The surface we are looking at is a mostly helical face of an HPt domain-containing protein from Bacteroidota. It mixes hydrophobic and charged side chains, and the binder covering it is a nanobody. Every structure and outcome here is a prediction, and none comes from measurement.

Here is the target: MEQPNLNYIVELAGNDKVFKKKFIDILKCEFPNEKKEFLDNLNNNMPRAASLNVHKIKHKISVLGLEHGYERASVFEEELRDGITSMAEEFIAILECMDHFIKNIKV

And here is the starting nanobody: QLQLVESGGGLVQAGGSLRLSCTASGSLLIEGWFRQGPGKEREFVAVISLFDGRKYYVDSVKGRFTISRDNAKNTLYLQMNSLKSEDTAVYYCAALALEKFKLSAYWGKGTRVTVSS

Numbering runs sequentially along each chain, without an antibody scheme. At the start, the binder's framework covers target L12, A13, V18 and F19. Its first and second loops meet target H59, while its third stretches from target Y8 to E71. Each trial mutates the best binder so far, which we call the template.

## Trial 1: Position 51

Scoring F51W suggests much better binding to the target. In the second loop, phenylalanine rests against target H59. Tryptophan keeps that contact and also reaches target V63, so its larger ring probably buries more surface. This becomes the template.

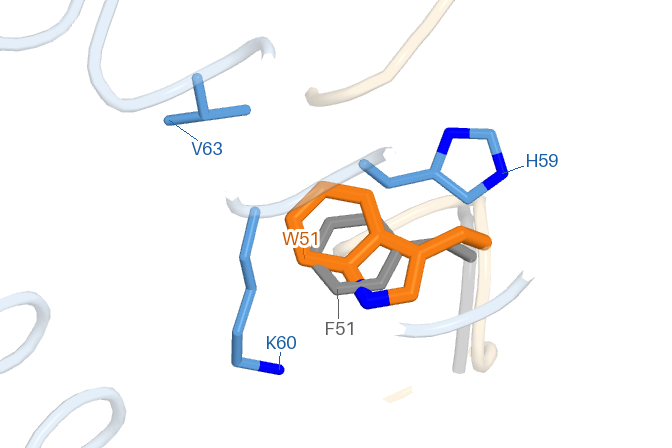
F51W, with the old side chain gray, the new one orange, and target H59, K60 and V63 blue. Here and below, any dashes link polar atoms that lie close in one sampled model; only those that persist from model to model count as bonds in the text.

## Trial 2: Positions 29, 30 and 103

Introducing L29S+I30Y+L103N sharply lowers predicted affinity. Serine lets go of target H59. Residue 30 leaves target L12 for F23, I26 and a hydrogen bond to E30. Residue 103 now touches target L12, giving up V63 and both its packing and its backbone hydrogen bond with Y8.

The whole binder shifts, gaining salt bridges while its F44 loses target D16 and F19. We cannot blame any one mutation, and we keep none.

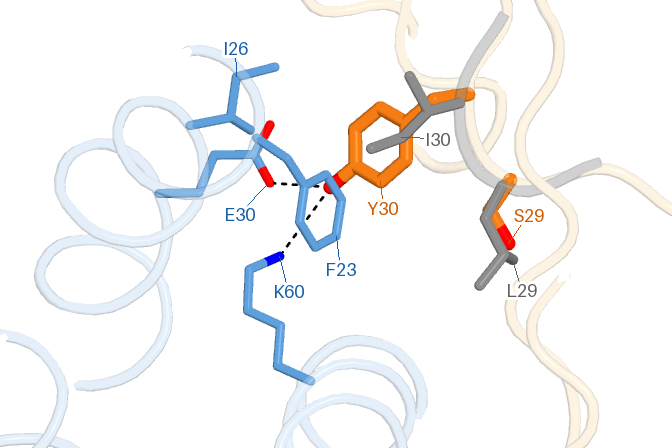
I30Y and L29S with target F23, I26, E30 and K60, the old binder laid onto the new pose.

## Trial 3: Position 29

Carrying L29K, the binder is predicted to bind far worse than the template. Leucine in this first-loop position lies against target H59. The lysine variant cannot be placed reliably, so we have no new contacts to explain the loss.

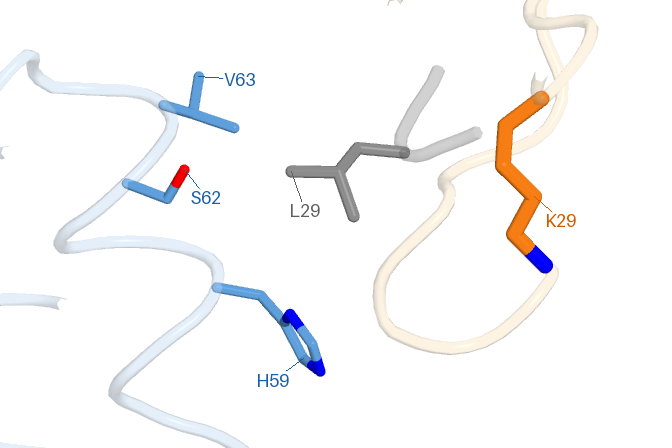
L29K laid onto the earlier pose, beside target H59, S62 and V63.

## Trial 4: Positions 100 and 101

Scoring K100G+F101N suggests better binding. In the third loop, residue 100 only grazes target Y70, before and after. Phenylalanine at 101 leans on target E67 and Y70, whereas asparagine sits against E67 and E71, hydrogen bonding to E71 and to the backbone of E67.

An amide plausibly suits this acidic patch, though glycine's flexibility may also contribute. Both mutations join the template.

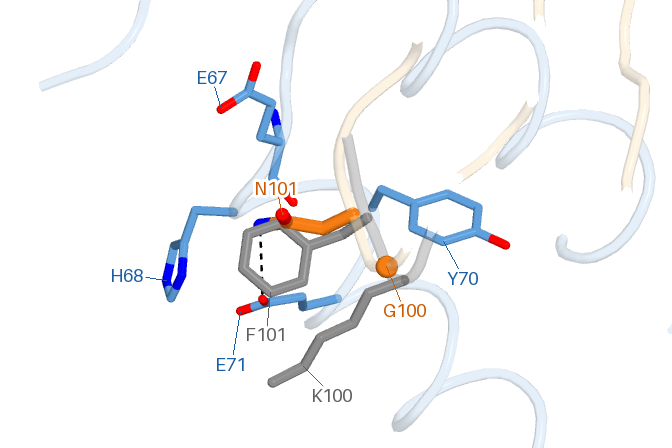
K100G+F101N beside target E67, H68, Y70 and E71.

## Trial 5: Positions 29 and 99

Introducing L29K+E99R greatly lowers computed affinity. Lysine trades leucine's packing against target H59 for a hydrogen bond to it, and touches target V63. Residue 99 has no lasting contact in either form. Notice that a new hydrogen bond need not mean a better design. The template stays.

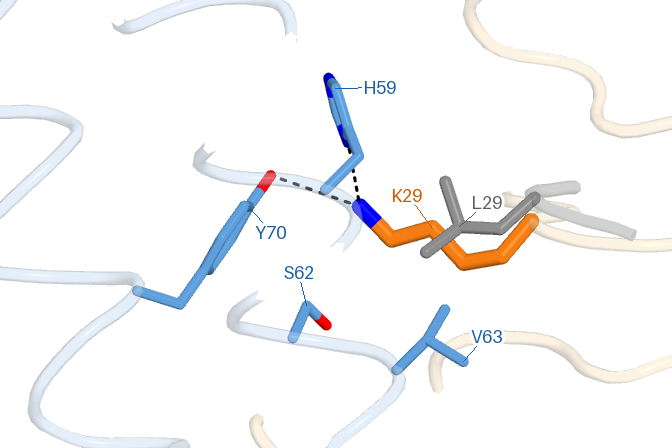
L29K near target H59, S62, V63 and Y70.

## Trial 6: Positions 29, 98 and 99

Carrying L29K+L98K+E99R, the binder is expected to bind much worse than the template. The leucines that touch target H59 and Y70 both become positively charged, as does the neighbor of the second. No dependable pose emerges, so we cannot say where the new side chains go.

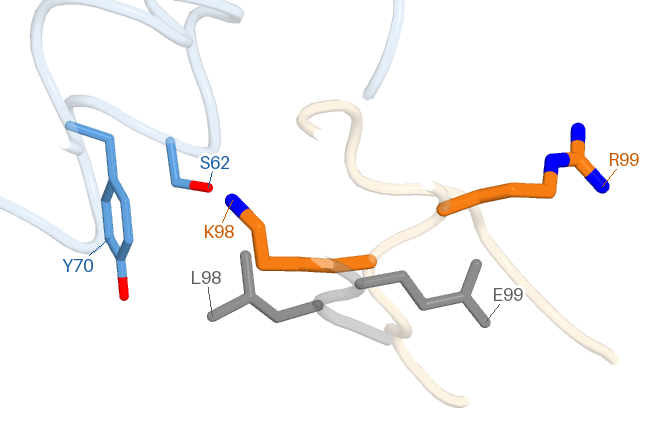
L98K and E99R with target S62 and Y70.

## Trial 7: Position 101

Scoring N101H suggests poorer binding. Histidine still lies against target E67 and E71, but both of asparagine's hydrogen bonds disappear. Because this is a single mutation, we have good reason to suspect that those bonds matter. We keep asparagine.

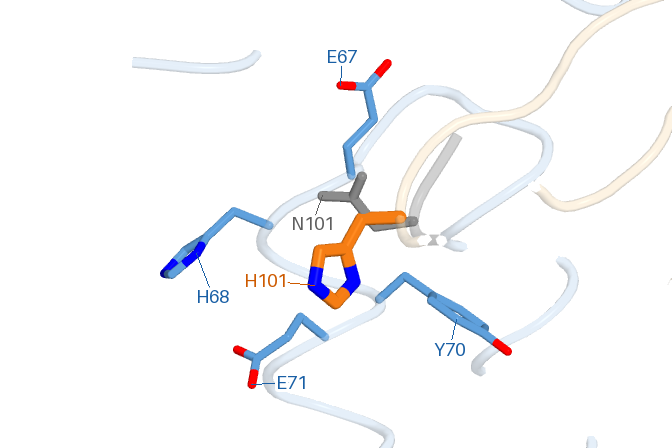
N101H beside target E67, H68, Y70 and E71.

## Trial 8: Position 29 again

Introducing L29K alone into the current template steeply lowers predicted affinity. A hydrogen bond to target H59 replaces leucine's packing there. Perhaps it cannot repay the cost of drawing a positive charge out of water, near a helix that already carries target K60. Leucine stays.

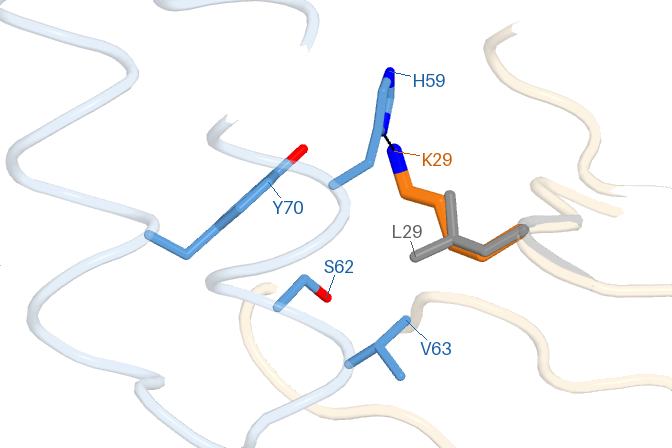
L29K with target H59, S62, V63 and Y70.

## Trial 9: Positions 29, 54 and 98

Carrying L29K+R54S+L98K, the binder is modelled as binding far worse than the template. It gives up the leucines at target H59 and Y70, and the arginine that forms a salt bridge with target E30. Its placement is uncertain, and since L29K alone could account for the loss, we learn little about the other two.

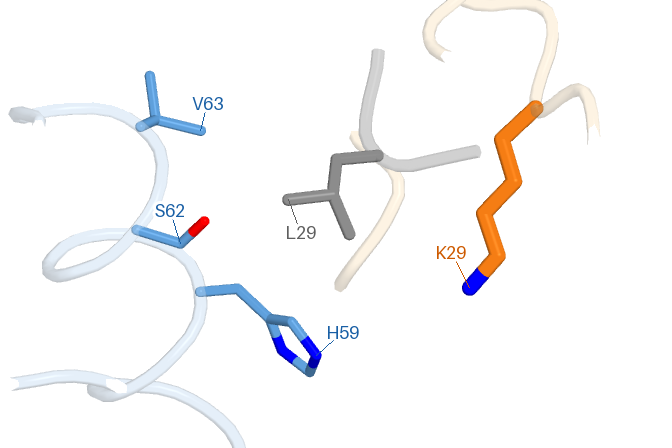
L29K with target H59, S62 and V63, the variant laid onto the earlier pose.

## Trial 10: Positions 29 and 98

Scoring L29K+L98K suggests much poorer binding. The same two leucines go, and again there is no trustworthy pose to inspect. Leaving the binder's R54 in place does not rescue this pair, and the template is unchanged.

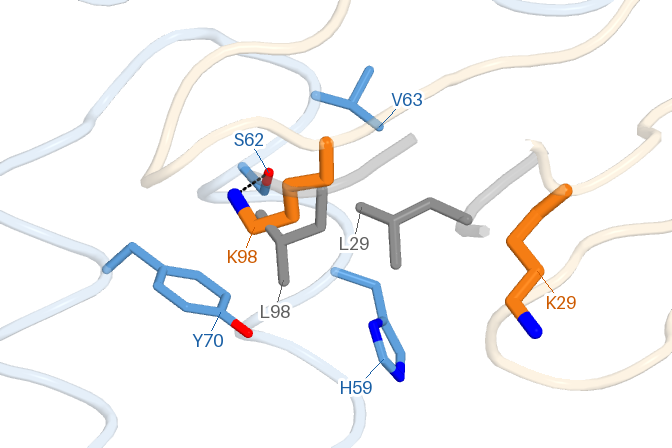
L29K+L98K with target H59, S62, V63 and Y70.

## Trial 11: Positions 49, 54 and 55

Introducing S49L+R54S+K55T raises predicted affinity. All three lie in or beside the second loop. Residue 49, previously without a steady partner, now brushes target I26. Residue 54 loses its packing and salt bridge with target E30, and residue 55 has no lasting contact either way.

These local changes hardly explain a gain. Elsewhere, binder I30, A105 and W107 pick up target F19, L12 and E11 respectively, while binder L96 loses L12, so the benefit may be indirect. We carry all three mutations forward.

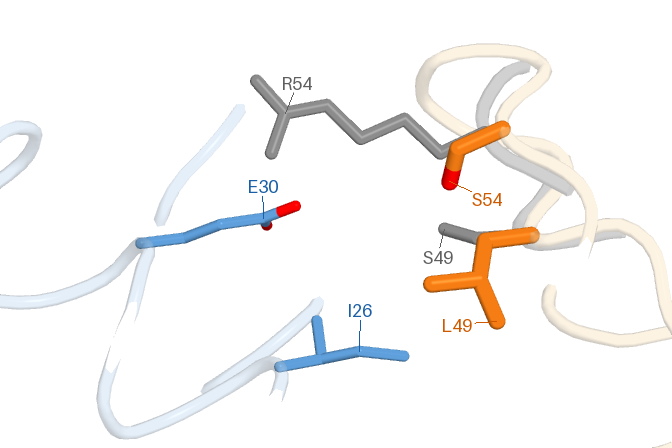
R54S and S49L with target I26 and E30.

## Trial 12: Positions 29, 47 and 102

Carrying L29Y+V47L+K102R, the binder is predicted to bind worse than the template. Leucine at 29 now only skims target H59, S62 and V63, while tyrosine presses against all three and hydrogen bonds to H59. Residue 47 keeps target F19, and residue 102 keeps its salt bridge with target E67.

Binder F34 gains target F19, but binder I30 loses it, and binder W107 loses target E11. Those losses may outweigh the gains, though no mutation is isolated. We keep the template.

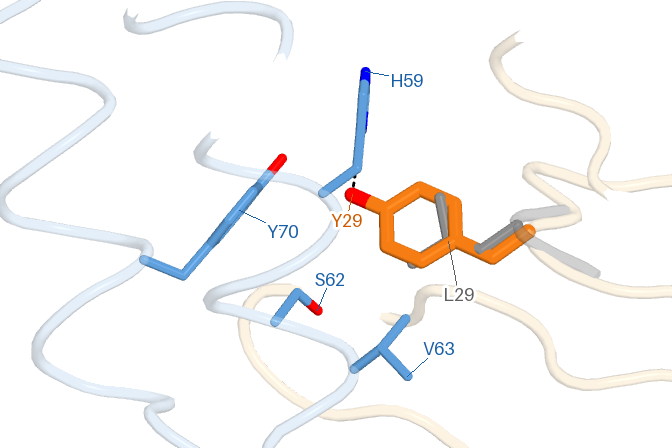
L29Y beside target H59, S62, V63 and Y70.

## Trial 13: An acid at position 29

Scoring L29E suggests essentially unchanged binding. Replacing leucine's light contacts, glutamate hydrogen bonds to target H59 and S62 and rests against H59 and V63. Binder L96 regains target L12, while binder A105 and W107 lose target L12 and E11 respectively.

The contrast with lysine hints that the sign of the charge matters, although the templates differ. The mutation is not adopted.

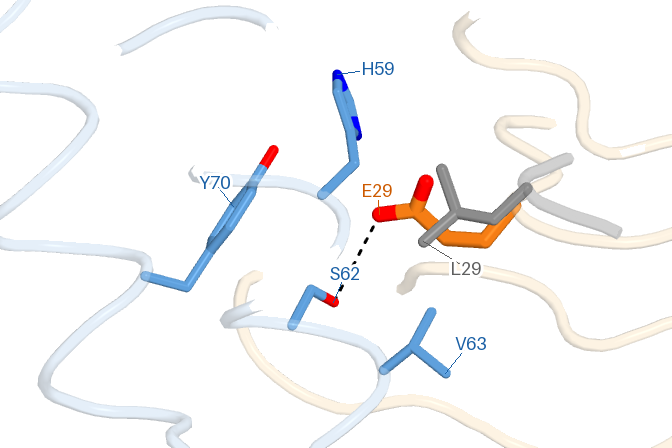
L29E beside target H59, S62, V63 and Y70.

## Trial 14: Positions 96 and 105

Introducing L96E+A105E drastically lowers computed affinity. In the template, binder L96 meets target Y8, and binder A105 meets target E11 and L12. The variant has no reliable pose, but two carboxylates would probably fit badly on a largely hydrophobic patch with an acid at its edge.

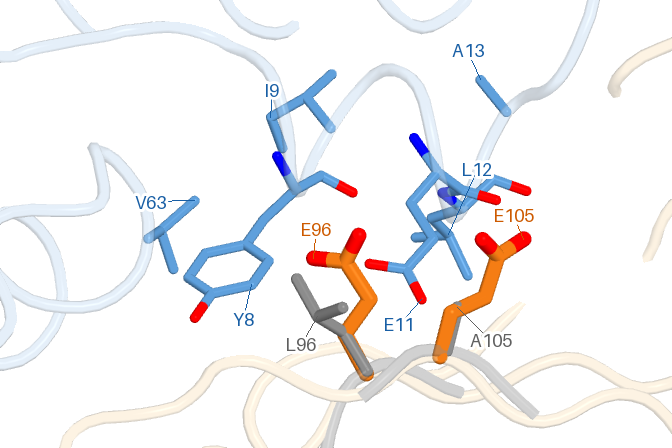
L96E+A105E laid onto the earlier pose, with target Y8, I9, E11, L12, A13 and V63.

## Trial 15: Position 99

Carrying E99S, the binder is expected to bind much like the template. Neither side chain holds a steady contact, which may explain the indifference. Binder I30 and L96 gain packing against target V63 and L12 respectively, while binder K102 loses its packing against target E67. The template stands.

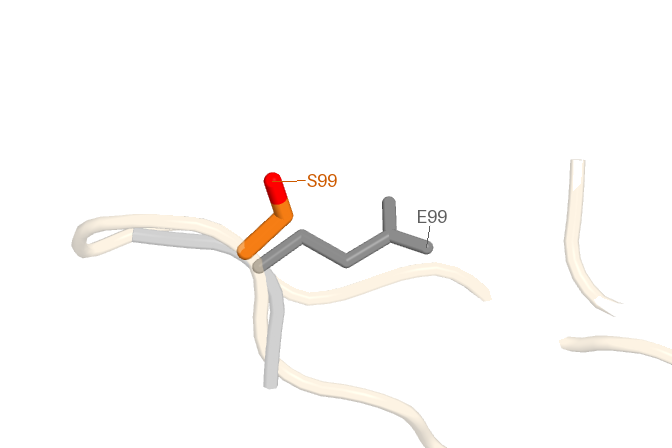
E99S, with no target residue close enough to draw.

## Trial 16: Positions 31, 97 and 98

Scoring E31M+A97E+L98K suggests about the same binding. Residues 31 and 97 have no steady partners before or after, and lysine at 98 lies against target Y70 as leucine does, presumably using its hydrocarbon stem. Among other shifts, binder Y56 gains a hydrogen bond to target E30, while binder N101 loses target E71. So L98K is tolerated in this company, but we adopt nothing.

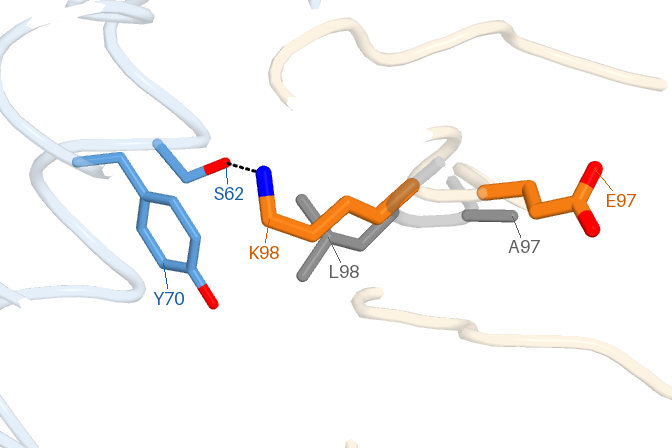
L98K and A97E with target S62 and Y70.

## What this target wants

The best design is the one from trial 11, carrying S49L+F51W+R54S+K55T+K100G+F101N. It is predicted to bind far better than the starting nanobody, and its interface is modelled with confidence.

Here is its sequence: QLQLVESGGGLVQAGGSLRLSCTASGSLLIEGWFRQGPGKEREFVAVILLWDGSTYYVDSVKGRFTISRDNAKNTLYLQMNSLKSEDTAVYYCAALALEGNKLSAYWGKGTRVTVSS

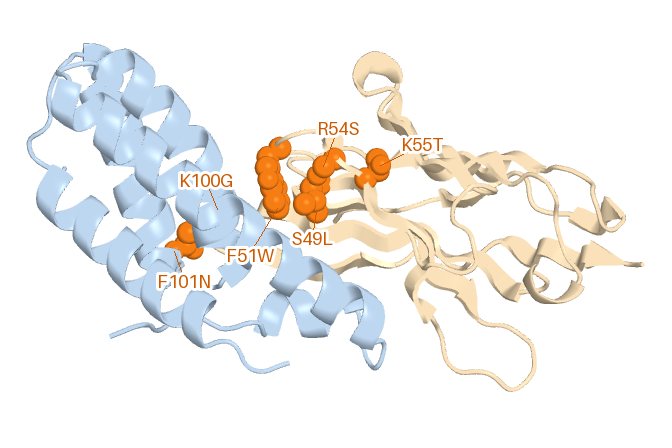
The final complex, with the target pale blue, the binder pale orange, and side chains that differ from the start as orange spheres.

The predictions favor a large aromatic at binder position 51, spanning target H59 and V63, and asparagine at 101, hydrogen bonding to target E67 and E71. Next door, binder K102 supplies a salt bridge to target E67. The combination of binder L49, S54 and T55 is favored as a group, even without the salt bridge to target E30.

They also favor keeping the hydrophobic base of the interface. Binder L96, L103, A105 and W107 cover target Y8, E11 and L12, while binder I30, F34, F44 and V47 cover the patch around target A13 and F19.

Above all, they argue against lysine at binder position 29, although glutamate is tolerated there. They also disfavor histidine at 101, paired acids at 96 and 105, and replacing the aliphatic side chains at 29, 30 and 103 together with more polar ones.